# Improving a nanobody on a tail fiber assembly protein, one replacement at a time

The binder covers a patch of its target where the exposed face of a helix meets neighboring strands. The patch mixes greasy and aromatic side chains with acidic ones, and a second helix and an arginine-bearing strand lie at its edge. The target is the tail fiber assembly protein from *Escherichia coli*, and the binder is a nanobody, a single antibody domain with three variable loops (CDR1 to CDR3).

Target sequence: MQKYIFSADKNAFFPVELKIAYQESGEWPDDGIEIDDTVAAEFMKEAPEGKYRGVIDGMPAWIDIPPPTHEEQIAAAMRNKLLQP

Starting binder sequence: QVQLVESGGGLVQAGGSLRLSCAASGSTSSIDVVGWYRQAPGKERELVAAIFSRSGKTYYADSVKGRFTISRDNAKNTVYLQMNSLKPEDTAVYYCAAHVPISGTLYWGQGTQVTVSS

Residues are numbered sequentially along each chain. Every structure and outcome here is a structure prediction model's opinion of the interface; none is a laboratory measurement.

In the starting model, the binder's CDR3 does much of the work. H99 packs among the target's F14, P15, L18 and Y22, and hydrogen-bonds to Y22 and to the backbone of F13. P101 pairs backbone to backbone with F13. From CDR1, D32 hydrogen-bonds to the target's Y22 and V33 packs against it. In CDR2, F52 and Y59 cover the helix around A21, while framework residue R45 forms a salt bridge with the target's E17.

This starting design is the first template. Each candidate is compared with the current template and replaces it only if it is predicted to bind better.

## 1. F52L in CDR2

Here's what F52L does to this binder: it is predicted to keep affinity about unchanged. The template stays as it is.

In the template, the binder's F52 packs on the target's A21, Y22 and S25. L52 keeps Y22 and S25, loses A21 and reaches E27 instead. Leucine is smaller and not aromatic, but it is still hydrophobic, which probably lets it fill much the same role here.

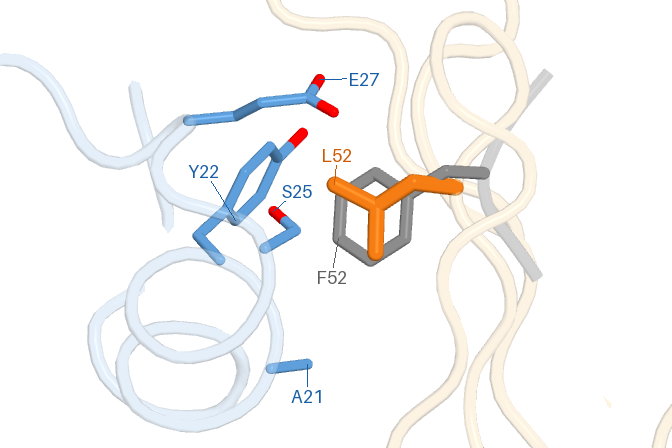
Close-up of F52L, with the old side chain gray, the new one orange, and the target's A21, Y22, S25 and E27 blue. Only one of the repeated predictions is pictured each time, with dashes for its possible hydrogen bonds; some don't hold up in repeat predictions, and the text doesn't count them.

## 2. G104N in CDR3

If G104N is made, binding to the target is likely to be poorer. The template is kept.

G104 sits near the tip of CDR3, only grazing the target's Y4, F13 and M44. With asparagine there, the model no longer settles on a reliable placement for the residue, so its new contacts cannot be read. Glycine has no side chain, and a plausible inference is that this spot has little room for one.

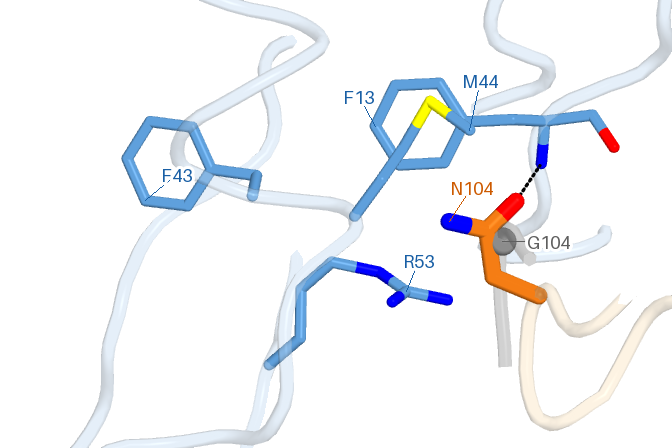
Close-up of G104N, with the target's F13, F43, M44 and R53.

## 3. Y59F in CDR2

Y59F on the target: a probable wash. The template does not change.

Tyrosine and phenylalanine differ by one hydroxyl group. On the binder, Y59 packs against the target's I20, A21 and E24, and F59 packs against the same three. The hydroxyl makes no hydrogen bond to the target in the template, so losing it probably costs little. The aromatic ring appears to be the part that matters.

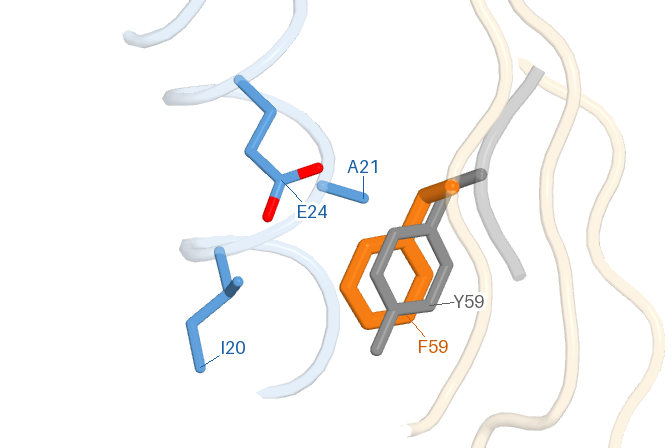
Close-up of Y59F, with the target's I20, A21 and E24.

## 4. T105P in CDR3

The T105P variant of the binder is predicted to engage the target more strongly than the template does. It becomes the new template.

T105 lies late in CDR3 and makes only slight contact with the target's M44. P105 packs against that methionine properly. Proline is less polar than threonine and more rigid, so a likely reason is that it offers M44 a better hydrophobic partner.

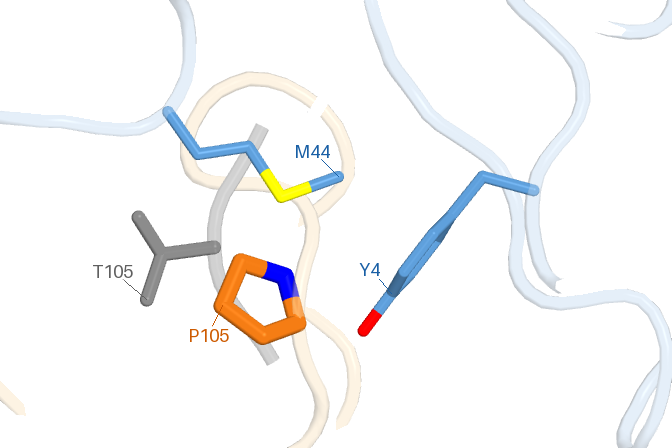
Close-up of T105P, with the target's Y4 and M44.

## 5. S103V in CDR3

If the binder is given S103V, it will likely bind the target better, and by a large margin. The template now carries S103V as well as T105P.

The local contacts say little about why. S103 only brushes the target's M44, and so does V103. Elsewhere, the binder's framework residue Y37 gains a hydrogen bond to the target's E17. Valine's hydrophobic character may suit the neighborhood of M44 better than serine's polarity, but the listed contacts do not account for the size of the predicted gain.

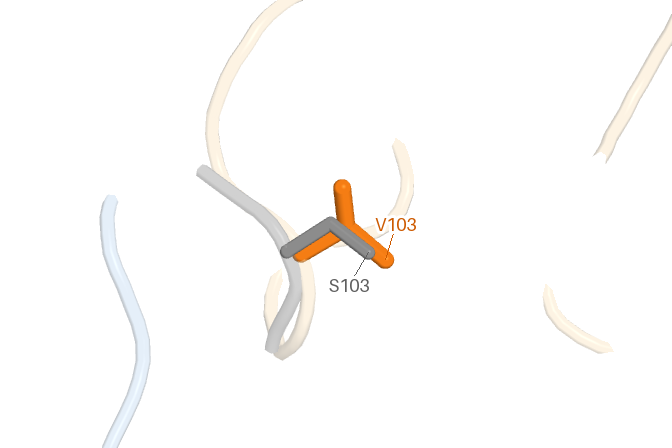
Close-up of S103V, where no target residue is close enough to be drawn.

## 6. I102Q and G104Y in CDR3

Here's what I102Q together with G104Y does to this binder: it is predicted to lower affinity greatly. The template remains in place.

In the template, I102 packs on the target's N11, and its backbone hydrogen-bonds to R53. G104 lightly touches Y4, F13, P15 and M44. In the candidate, neither new residue has a dependable placement. The large tyrosine may be too bulky for glycine's position, but the two replacements arrive together, so the loss cannot be assigned to either one.

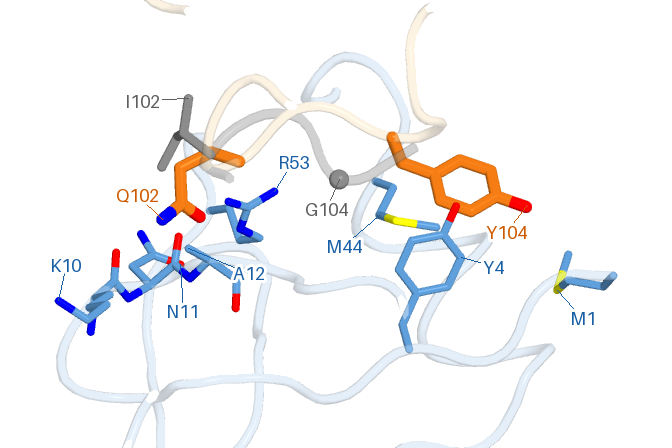
Close-up of G104Y and I102Q laid onto the earlier design's pose, with the target's M1, Y4, K10, N11, A12, M44 and R53.

## 7. A50L in CDR2 and I102R in CDR3

If A50L and I102R are made together, binding to the target is likely to be better. Both replacements enter the template.

A50 makes slight contact with the target's A21, and L50 adds a light touch on L18. R102 keeps what I102 had: packing on N11 and a backbone hydrogen bond to R53. It also brings a positive charge close to R53, which is positive too and would not be expected to help. Several packing contacts made by the binder's L47, Y59 and L106 disappear. The contacts therefore do not explain the predicted gain, and the pair does not show which replacement provides it.

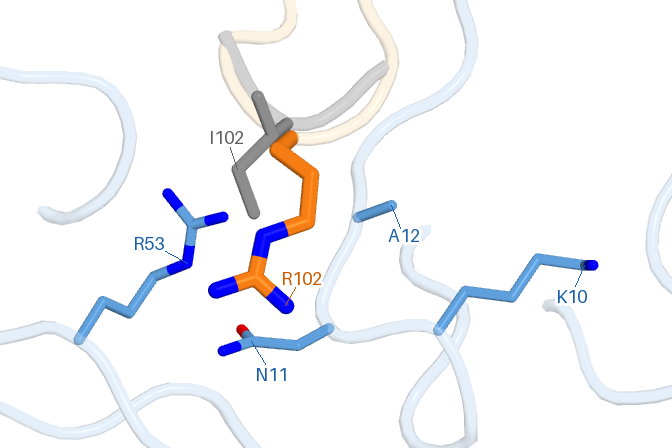
Close-up of I102R, with the target's K10, N11, A12 and R53.

## 8. G104I in CDR3

G104I on the target: probable impairment, and a large one. The template is unchanged.

Once again G104 has only light contacts to lose, with the target's Y4, F13, P15 and M44, and once again the replacement has no trustworthy placement. Isoleucine is hydrophobic where asparagine is polar, yet both are predicted to hurt. That points to side-chain size, more than polarity, as the likely problem.

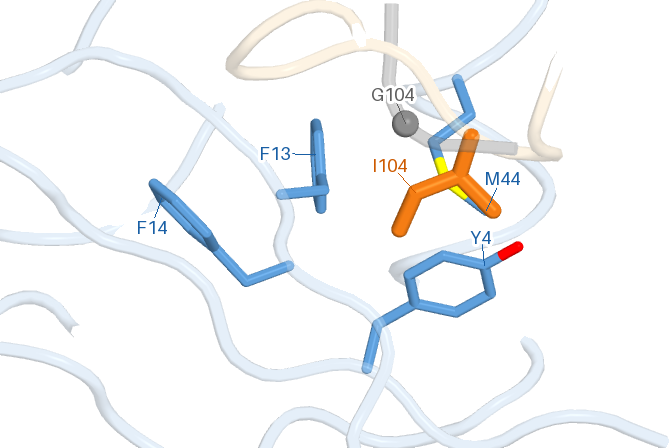
Close-up of G104I laid onto the earlier design's pose, with the target's Y4, F13, F14 and M44.

## 9. T28V in CDR1

The T28V variant of the binder is predicted to engage the target about as strongly as the template does. The template carries on without it.

Neither T28 nor V28 has a lasting contact with the target, so a small effect is unsurprising. The candidate's model does show a new salt bridge between the binder's R54 and the target's E27, but no clear predicted benefit comes with it.

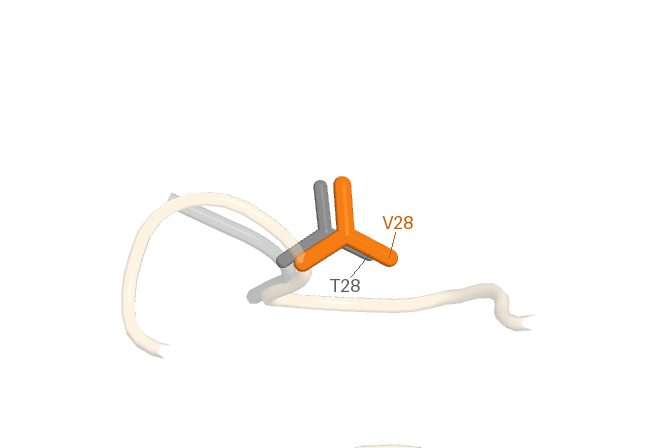
Close-up of T28V, where no target residue is close enough to be drawn.

## 10. S55K in CDR2

If the binder is given S55K, it will likely bind the target about the same. The template keeps its serine.

S55 hydrogen-bonds to the target's E27. K55 loses that bond and touches E27 only lightly. Lysine's positive charge is at least compatible with the negative glutamate, which may offset the lost hydrogen bond.

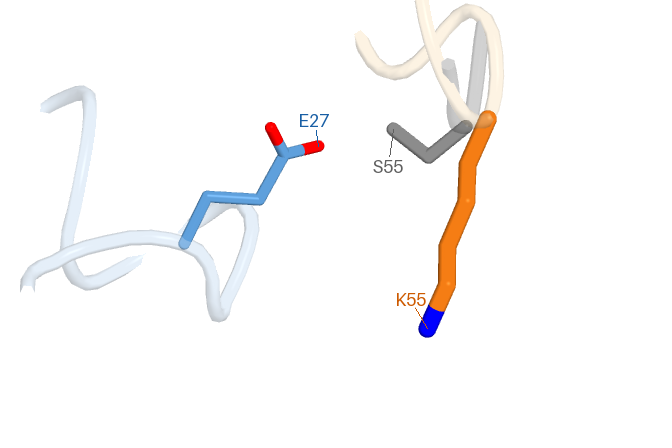
Close-up of S55K, with the target's E27.

## 11. F52V in CDR2 and R102W in CDR3

Here's what F52V combined with R102W does to this binder: it is predicted to lower affinity greatly. The template stands.

F52 packs on the target's A21, Y22, S25 and E27, while the smaller V52 reaches only A21 and S25. W102 keeps the backbone hydrogen bond to R53 but loses the packing on N11. The binder's S55 also loses its hydrogen bond to E27. New packing by L50 and Y59 on the helix does not make up for this in the prediction. Lost side-chain coverage is a reasonable explanation, though the pair leaves each share unknown.

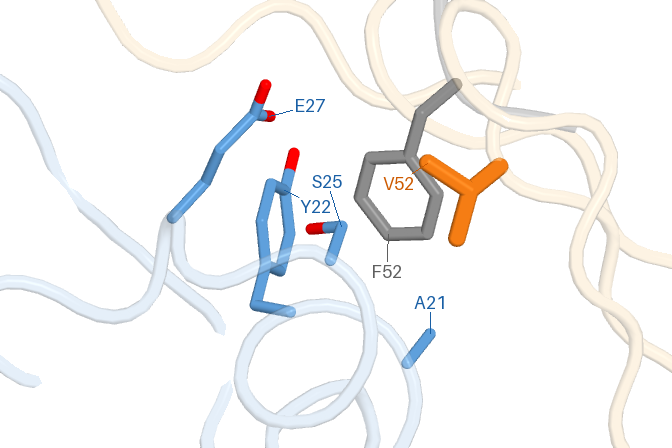
Close-up of F52V, with the target's A21, Y22, S25 and E27.

## 12. V103M in CDR3

If V103M is made, binding to the target is likely to be poorer. The template retains valine.

V103 lightly touches the target's F13 and M44, and M103 keeps only the touch on M44. Both side chains are hydrophobic, so greasiness alone is not enough here. Methionine's longer, more flexible chain may suit this position less well than compact valine.

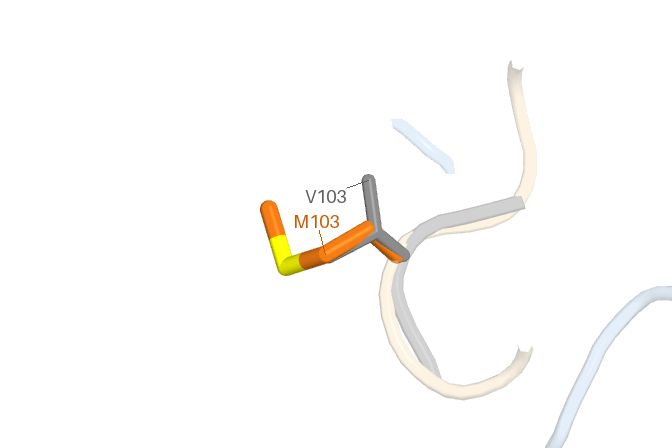
Close-up of V103M, where no target residue is close enough to be drawn.

## 13. P105F in CDR3

P105F on the target: probable impairment, again large. The template holds on to its proline.

P105 packs on the target's M44. The model gives F105 no reliable placement, so that contact can no longer be counted on. Phenylalanine is hydrophobic but much bulkier, and its size is the likelier difficulty.

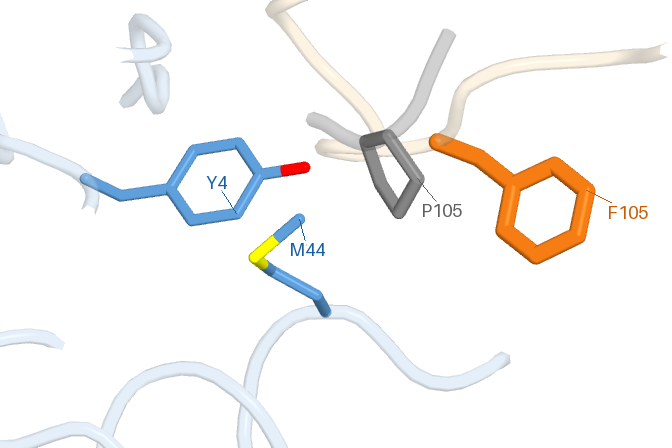
Close-up of P105F, with the target's Y4 and M44.

## 14. Y59F in CDR2, on the current template

The Y59F variant of the binder is predicted to engage the target about as strongly as the template does. The template keeps tyrosine.

This replacement now meets a changed background, in which Y59 packs on the target's A21 and E24 but no longer on I20. F59 makes the same two contacts. As before, the hydroxyl has no recorded bond to lose, and the ring probably does the work.

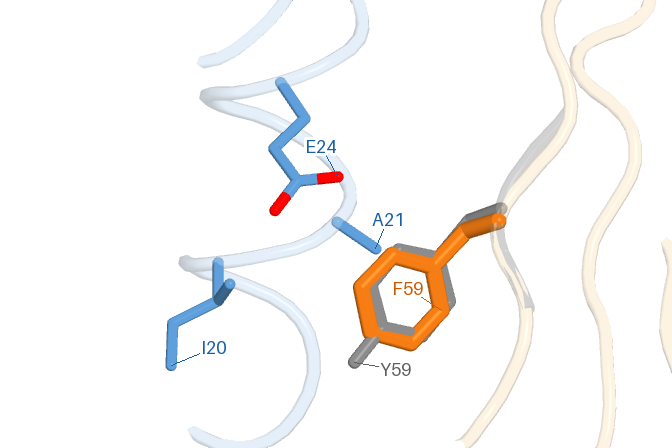
Close-up of Y59F on the current template, with the target's I20, A21 and E24.

## 15. R102W in CDR3

If the binder is given R102W, it will likely bind the target worse. The template keeps arginine.

Here the tryptophan stands alone. W102 retains the backbone hydrogen bond to the target's R53 but drops the packing on N11. Nearby, the binder's H99 loses its packing on L18 and Y22, while L47 gains packing on L18. Removing arginine's charge from beside R53 brings no predicted benefit. The bulky aromatic ring probably fits this polar corner less well.

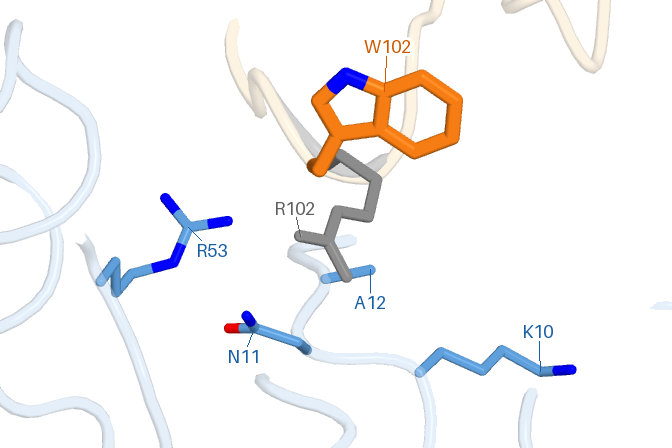
Close-up of R102W, with the target's K10, N11, A12 and R53.

## 16. V33T in CDR1 and P101L in CDR3

Here's what V33T together with P101L does to this binder: it is predicted to lower affinity greatly. The template is not replaced.

T33 still packs on the target's Y22. L101 still packs on F14 but loses the backbone-to-backbone hydrogen bond that P101 makes with F13. The binder's Y37 also loses its hydrogen bond and packing with E17. Those losses fit a weaker predicted interface, but they cannot be divided between the two replacements.

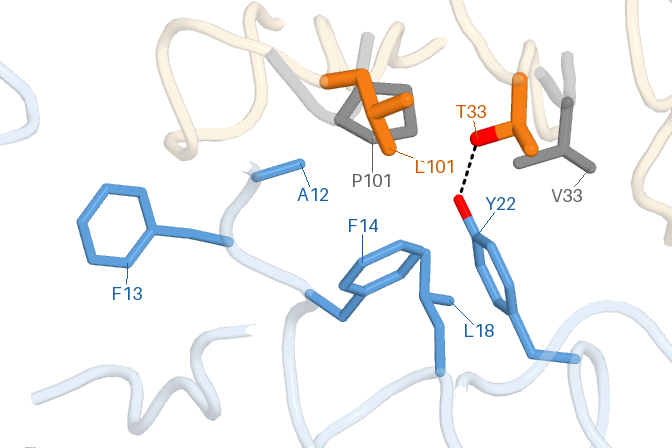
Close-up of P101L and V33T, with the target's A12, F13, F14, L18 and Y22.

## The final template

The best design overall is the template formed by T105P, S103V, A50L and I102R. Its predicted binding is far better than that of the starting design, and its modelled interface is confident.

Final binder sequence: QVQLVESGGGLVQAGGSLRLSCAASGSTSSIDVVGWYRQAPGKERELVALIFSRSGKTYYADSVKGRFTISRDNAKNTVYLQMNSLKPEDTAVYYCAAHVPRVGPLYWGQGTQVTVSS

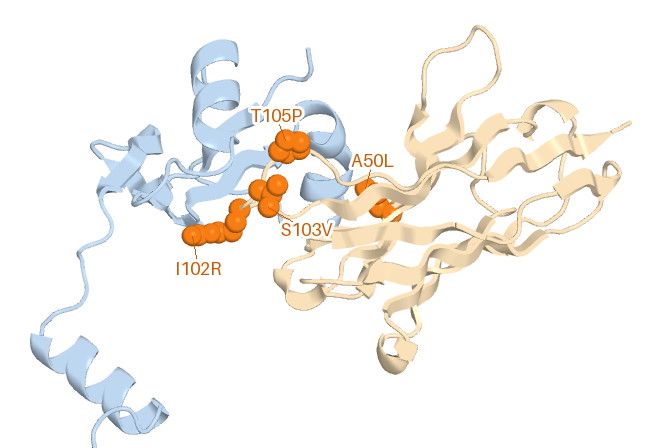
The whole final complex, with the target pale blue, the binder pale orange, and the side chains that differ from the start shown as orange spheres.

## What this target wants from a binder

The predictions favor a CDR3 that lies closely along the target's F13, F14 and M44. In the final model, H99 combines packing with hydrogen bonds, and P101 pairs with the backbone of F13. Keeping P101 looks prudent, although its only replacement came alongside V33T.

Beside M44, small differences in shape matter. Position 103 favors compact, hydrophobic valine over both serine and methionine. Position 105 favors proline over threonine and phenylalanine. Position 104 favors glycine: asparagine and isoleucine are each predicted to hurt, and tyrosine does so in a pair. Adding bulk there is the clearest thing to avoid.

At position 102, arginine is favored over tryptophan. Its advantage over isoleucine is less certain, because it arrived with A50L.

Across the helix, position 52 wants a hydrophobic side chain large enough to cover Y22; leucine is tolerated, while valine is doubtful because it was seen only beside R102W. Position 59 wants an aromatic ring, with or without the hydroxyl. Near the acidic E27, position 55 accepts either serine or lysine.

A contact gained on paper does not guarantee a better prediction. The advice is to preserve the close fit first, then add hydrophobic contact where there is room.